# Shaping a nanobody against a KEOPS subunit

The target is a subunit of the KEOPS complex from Thermococcaceae, or possibly one domain of that subunit. Its binding site spans strands and a helical stretch, mixing hydrophobic, polar and charged side chains.

Target sequence: MRIKAEAYLVWEYEREEVAEAIAKAVNVDNISIPDGLKKSLNLITFPDGARVVTKVKYEGEIESLIVALDDLIFAIKVAEEVL

Starting nanobody: DVQLQASGGGSVQAGGSLRLSCVASQNITDFLFMGWYRQVPGSQRERVALIFEDGTDYAGSVEGRFTISRDNAKNSIYLQMNNLKPEDSAVYYCRAYNGNVYWGQGTQVTVSS

This is the structural model for those sequences.
């Protein structure tokens, strides 16, 4: 099934310092986007106050987006556990 | 070592316009995004407008009235603020993000009724 999606995913934390550390850890882990997805998928994770926000822009097969979001969620969980 | 210099604030009556500028000390194409935030004393900074390589994002309270733009040759972003309202009064901050967060100095915007 082909889709066109634009979304913001939001994680809330207690303090701005935590949000900044989480966002930095997720970016350093280099969430790899397969070369076939790079032209159709844009994921930007950034801190916004005490929140971590991921801006998603995607056009393509829904299954590919699901895989990318699962990878993002896993990276967030890992960052939370090492803090 | 990344420096952001914001300017263009001032006092204006309701319904007026102002244009904010922010100059970065490096090529702004190196940032994932830049943008404008504002803060009223006693409140947290709130997002006003962001500009990405592939689009823009606006807070609902300013959509249709504010326009963010960028000029890569001048390493600058701008915020055109039209139809200003007293509730737009705040200190406006330029922001850049490349995995690290950078803030500029604030520039005061005051809108009187």
């Amino acid at each position: 099934m082909r889709i066109k999606a634009e979304a913001y995913l939001v994680w809330e934390y207690e303090r701005e310092e935590v949000a900044e550390a989480i966002a930095k850890a997720v970016n350093v882990d280099n969430i790899s986007i397969p070369d076939g997805l790079k032209k159709s998928l844009n994921l930007i994770t950034f801190p916004d106050g005490a929140r971590v926000v991921t801006k998603v822009k995607y056009e393509g097969e829904i299954e590919s987006l699901i895989v990318a979001l699962d990878d993002l969620i896993f990276a967030i969980k890992v960052a939370e556990e090492v803090l | 070592d990344v420096q952001l210099q914001a300017s263009g604030g001032g006092s204006v009556q309701a319904g007026g316009s102002l244009r904010l500028s922010c100059v970065a000390s490096q090529n702004i194409t190196d940032f994932l995004f830049m943008g404008w935030y504002r803060q009223v004393p006693g409140s947290q900074r709130e997002r006003v407008a962001l500009i990405f390589e592939d689009g823009t994002d606006y807070a609902g309270s300013v959509e249709g009235r504010f326009t963010i733009s960028r000029d890569n040759a001048k390493n600058s972003i701008y915020l055109q603020m039209n139809n200003l309202k007293p509730e737009d009064s705040a200190v406006y901050y330029c922001r850049a993000y490349n995995g690290n967060v950078y803030w500029g100095q604030g520039t005061q915007v005051t809108v009187s009724s």

Every structure and outcome here comes from computational prediction and assessment of the interface, and none is measured. Each mutant makes one swap in the parent, meaning the best design so far, and replaces it only if predicted to bind better.

## CDR3 and the surface around target Phe46

Problem: Consider G99N in CDR3, where the binder's Gly99 only grazes target Lys24 and Asn27. Does it raise, lower, or preserve predicted binding?

Solution: It preserves it, and the parent stays. Asn99 rests against Asn27 and hydrogen bonds to it, while binder Val101 loses contact with target Pro47. Gain and loss may cancel.

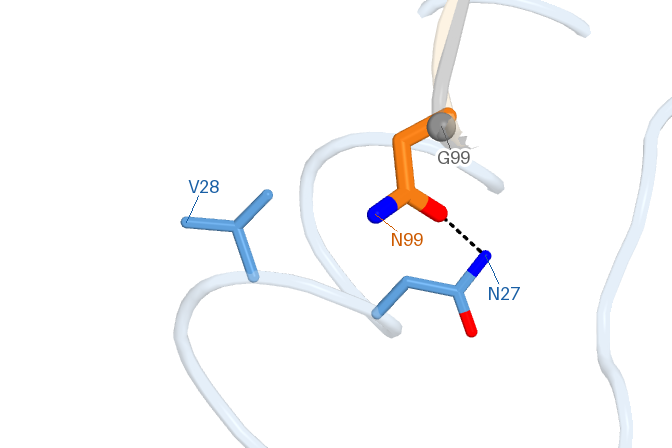
G99N beside target Asn27 and Val28, with the old side chain gray, the new one orange and target residues blue. Throughout, dashed lines are the polar contacts of just the one model drawn; the text counts only contacts that most of the models share.

Problem: Binder Tyr97 lies against target Phe46 and Pro47 and hydrogen bonds to Asn27 and the Thr45 backbone. Explain what Y97A does to binding.

Solution: It severely impairs predicted binding. The mutant cannot be placed reliably on the target, probably because a methyl group replaces neither the ring's surface nor its hydroxyl.

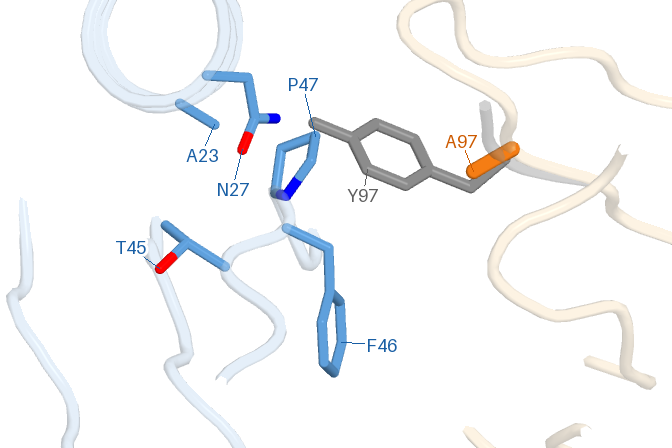
Y97A laid onto the parent's pose, with target Asn27, Thr45, Phe46 and Pro47.

Problem: Binder Arg95 hydrogen bonds to the backbone of target Pro47. If you tried R95P, what outcome would you anticipate?

Solution: A steep decline in predicted binding, with no dependable binding arrangement. Proline cannot donate that hydrogen bond, and it may also distort the base of CDR3.

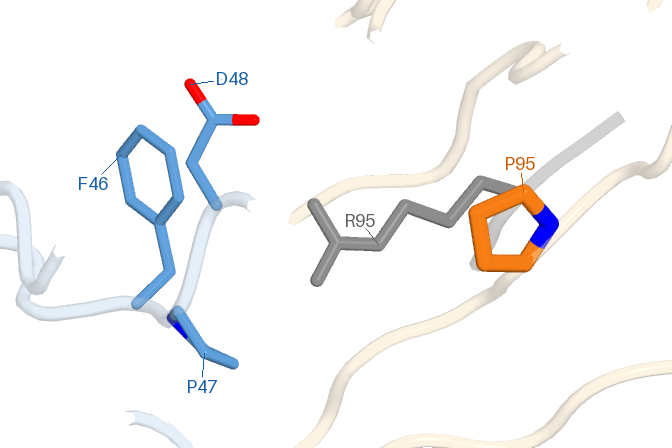
R95P with target Phe46, Pro47 and Asp48.

Problem: In CDR2, binder Phe52 presses against target Ile44 and Lys55. Does F52I raise, lower, or preserve binding?

Solution: It lowers predicted binding sharply, leaving the binder's placement uncertain. Isoleucine is also hydrophobic, so the ring's reach or flat shape is probably what matters.

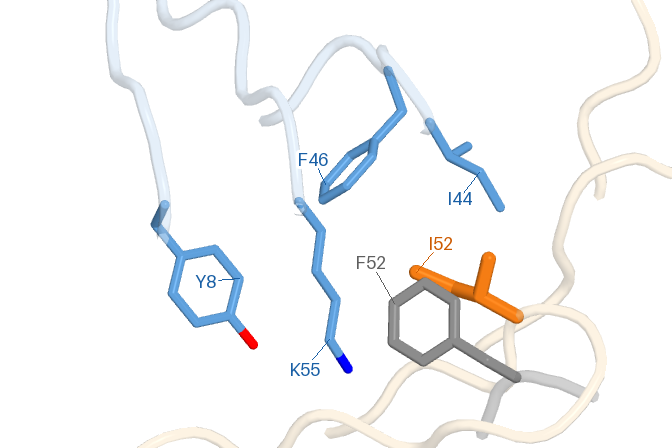
F52I among target Tyr8, Ile44, Phe46 and Lys55.

Problem: Y97L puts leucine where the binder's tyrosine meets target Asn27, Thr45, Phe46 and Pro47. Explain its effect on binding.

Solution: It greatly impairs modelled binding, and no trustworthy complex emerges. More hydrophobic bulk than alanine offers is apparently no substitute for an aromatic ring with a polar tip. The starting design remains the parent.

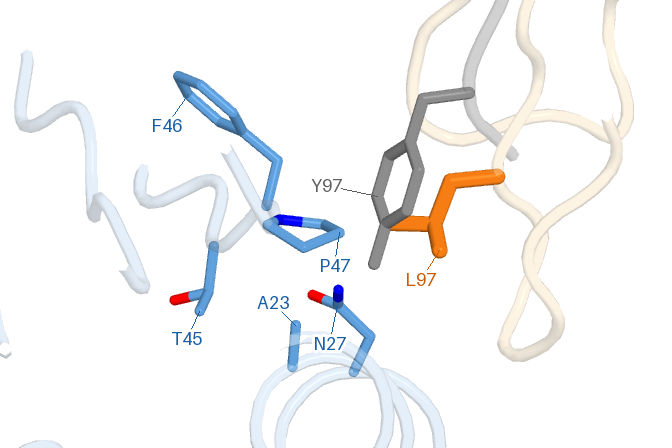
Y97L with target Asn27, Thr45, Phe46 and Pro47.

## The loops along the target's strands

Problem: Binder Asp57, in CDR2, leans on target Tyr8 and hydrogen bonds to it. What would you anticipate from D57N?

Solution: An improvement in predicted binding, so D57N is carried forward. Asn57 stays against Tyr8 without the hydrogen bond, and binder Asp54 gains one to target Asn42. That bond may help, and a neutral amide may cost less to shield from water than a carboxylate.

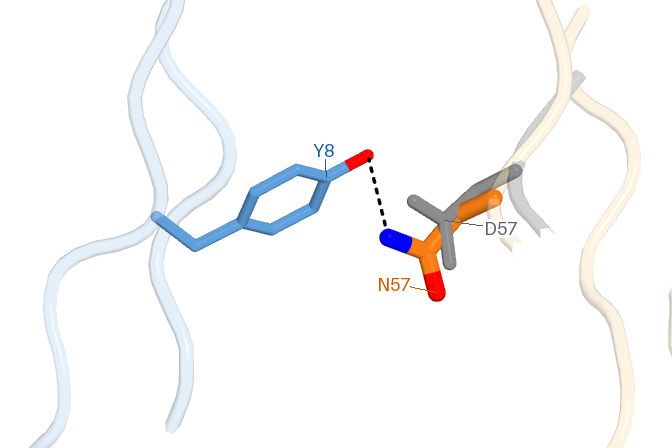
D57N beside target Tyr8.

Problem: Consider R95K in this new parent, whose Arg95 still bonds to the backbone of target Pro47. Does binding rise, fall, or hold?

Solution: Predicted binding holds, and the parent keeps arginine. Lys95 makes the same backbone bond, although binder Phe33 loses touch with target Ile44. Set beside proline, this suggests that a long, positively charged donor is sufficient here.

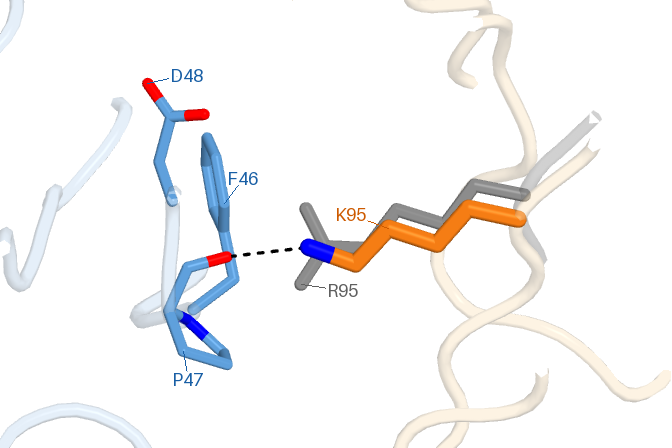
R95K with target Phe46, Pro47 and Asp48.

Problem: Binder Leu32, in CDR1, sits against target Ile44. Explain what L32F does to binding.

Solution: It leaves computed binding about the same and is not kept. Phe32 also rests on Ile44, so the larger ring seems to add nothing useful.

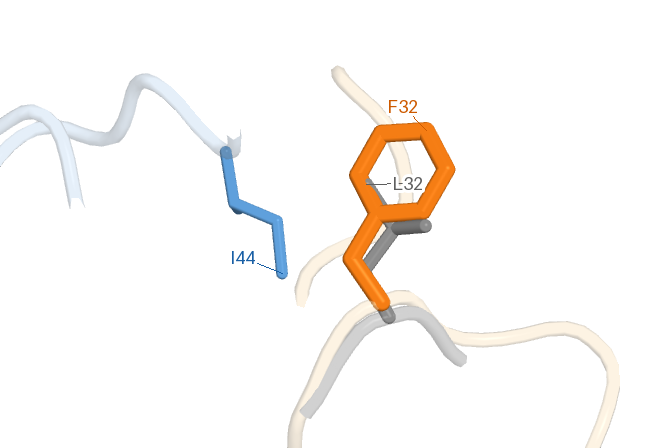
L32F beside target Ile44.

Problem: Binder Asp54, in CDR2, forms a salt bridge with target Lys55, a hydrogen bond with Asn42 and a backbone hydrogen bond with Lys57. If you tried D54H, what would you expect?

Solution: A large decline in predicted binding. His54 lies against Lys57 with none of those polar links. Binder Phe33 also parts from target Ile44, and binder Val101 from target Pro47. The bulkier ring may fit this polar spot poorly and disturb contacts farther away.

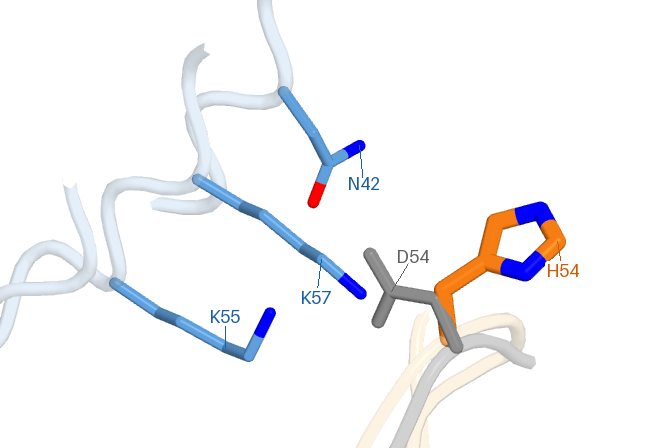
D54H with target Asn42, Lys55 and Lys57.

Problem: Consider F33Y, which adds a hydroxyl to a CDR1 ring touching target Ile44 and Phe46. Does it raise, lower, or preserve binding?

Solution: It lowers predicted binding greatly. Tyr33 keeps Phe46, loses Ile44 and hydrogen bonds to the target's Pro47 backbone. Elsewhere, binder Asn100 gains a hydrogen bond to target Lys24, binder Val101 trades target Pro47 for Glu20, and binder Tyr97 loses its bond to the target's Thr45 backbone. Perhaps crowding or burying the hydroxyl costs more than its bond repays.

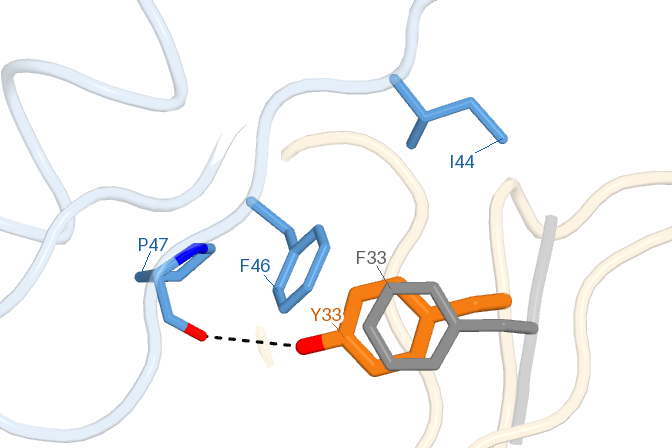
F33Y with target Ile44, Phe46 and Pro47.

Problem: F33V replaces that same binder ring, lying on target Ile44 and Phe46, with a small branched side chain. Explain what it does to binding.

Solution: It enhances predicted binding, and F33V joins D57N in the parent. Val33 keeps Phe46 and gives up Ile44. The changes at binder Tyr97, Asn100 and Val101 match those seen with F33Y, so they cannot by themselves explain the opposite outcomes. A smaller nonpolar group may let the surfaces settle together more comfortably.

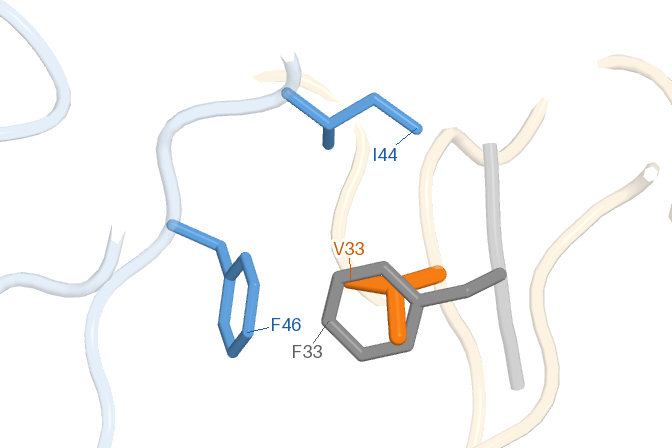
F33V with target Ile44 and Phe46.

## CDR3 and CDR1 near target Asn27

Problem: Binder Tyr97 now hydrogen bonds to target Asn27 and still covers Phe46 and Pro47. What outcome would you anticipate from Y97K?

Solution: A severe decline in modelled binding. The nanobody sits differently, with Lys97 hydrogen bonding to target Asn42 and the Leu43 backbone. Tyrosine probably helps hold the parent's orientation in a way that a flexible, charged chain cannot.

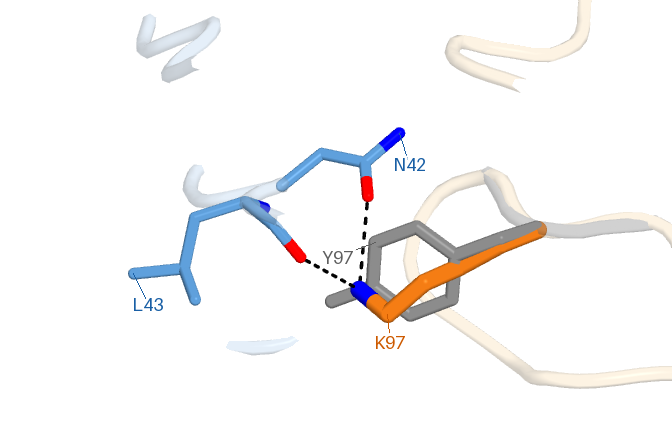
Y97K with target Asn42 and Leu43, the parent laid onto the mutant's pose.

Problem: Consider Y97Q, a neutral amide in place of the binder ring that meets target Asn27, Phe46 and Pro47. Does binding rise, fall, or hold?

Solution: Predicted binding falls, though less than with lysine. The binder again shifts, and Gln97 bonds to target Asn42 and the Leu43 backbone. Hydrogen bonding without the ring appears insufficient, so Tyr97 stays.

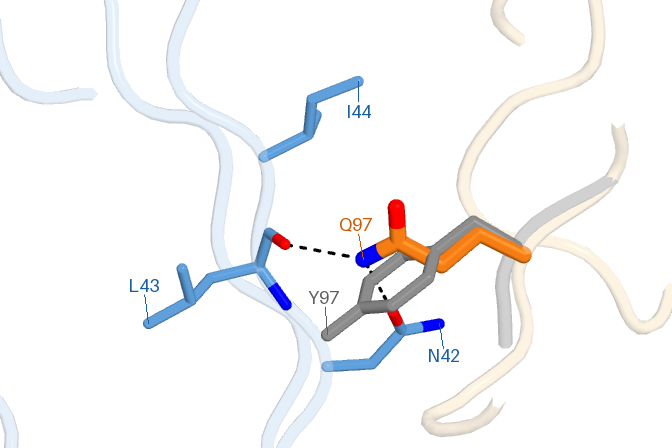
Y97Q with target Asn42, Leu43 and Ile44, the parent laid onto the mutant's pose.

Problem: In the current parent, binder Leu32 only brushes target Asn27 and Ile44. Explain what L32D does to binding.

Solution: It leaves predicted binding essentially unchanged, and leucine is retained. Asp32 is just as loosely engaged with those residues. Together with L32F, this suggests that the position contributes little.

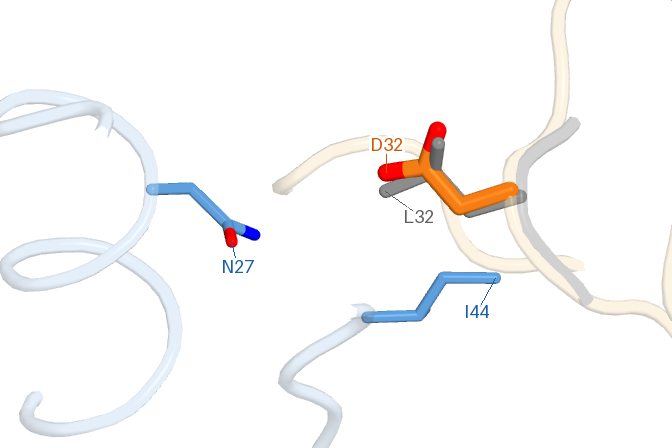
L32D near target Asn27 and Ile44.

Problem: Binder Gly99 still makes only glancing contact with target Lys24 and Asn27. If you tried G99N with D57N and F33V present, what would you anticipate?

Solution: Essentially no change in predicted binding, so glycine remains. Asn99 again hydrogen bonds to Asn27. In both backgrounds, that bond may do little more than replace bonds to water.

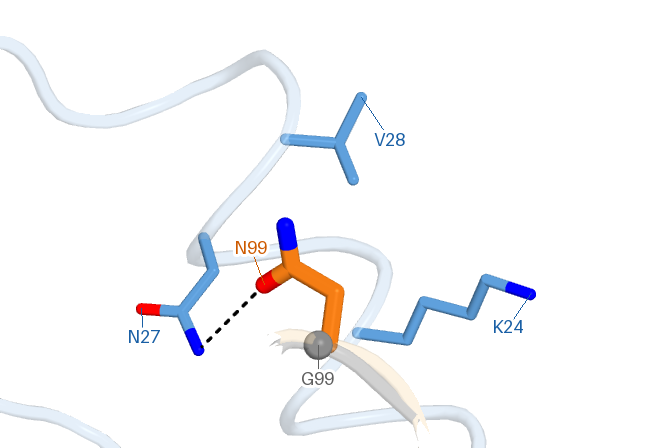
G99N with target Lys24, Asn27 and Val28.

## CDR2 near target Tyr8 and Lys55

Problem: Consider T56L, where the binder's threonine scarcely reaches target Tyr8. Does it raise, lower, or preserve binding?

Solution: It preserves computed binding and is not adopted. Leu56 hardly engages Tyr8 either, so its added hydrophobic surface presumably goes unused.

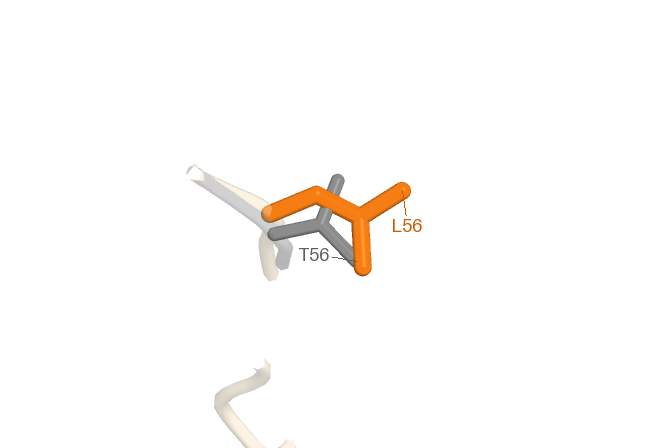
T56L, with no target residue close enough to be drawn.

Problem: Binder Asp54 has a hydrogen bond to target Asn42 and a salt bridge with Lys55. Explain what D54N does to binding.

Solution: It leaves predicted binding about the same, and the parent stands. Asn54 replaces those contacts with a hydrogen bond to Lys55. Since asparagine is tolerated where histidine, in an earlier parent, is not, compact polar shape probably matters more than negative charge.

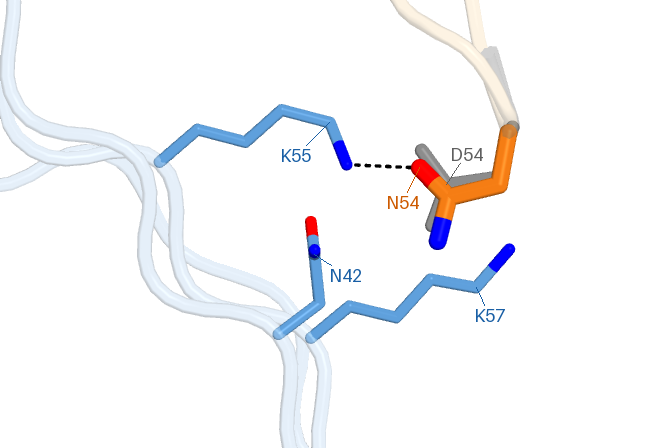
D54N with target Asn42, Lys55 and Lys57.

## The whole interface

The best design carries F33V and D57N. It is predicted to bind far better than the starting nanobody, and its interface is modelled with confidence.

Final nanobody: DVQLQASGGGSVQAGGSLRLSCVASQNITDFLVMGWYRQVPGSQRERVALIFEDGTNYAGSVEGRFTISRDNAKNSIYLQMNNLKPEDSAVYYCRAYNGNVYWGQGTQVTVSS

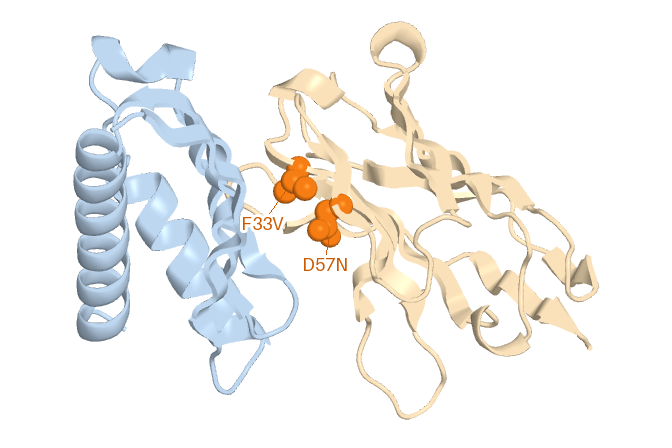
The final complex, with the target pale blue, the binder pale orange and the side chains that differ from the start as orange spheres.

The predictions favor a binder that surrounds target Phe46 with nonpolar surface, supplied here by Val33, Leu50, Phe52 and Tyr97. Keep tyrosine at binder position 97, where it also meets target Pro47 and Asn27, and keep an aromatic ring at 52. At 33, the small, hydrophobic valine is preferred to either ring tried.

Around that core, the predictions favor a long donor, arginine or lysine, at binder position 95 for the target's Pro47 backbone. Position 54 suits a compact polar residue, aspartate or asparagine, facing target Lys55, and position 57 suits neutral asparagine against target Tyr8. Binder Tyr37 and Arg47 engage target Asp48, while binder Asn100 and Val101 reach target Lys24 and Glu20, respectively. Like Leu50, these are untested by any swap.

The predictions argue against alanine, leucine, lysine or glutamine at binder position 97, proline at 95, isoleucine at 52, histidine at 54 and tyrosine at 33. Positions 32, 56 and 99 tolerate the swaps tried but gain nothing from them, and a new hydrogen bond alone is no reason to expect tighter binding.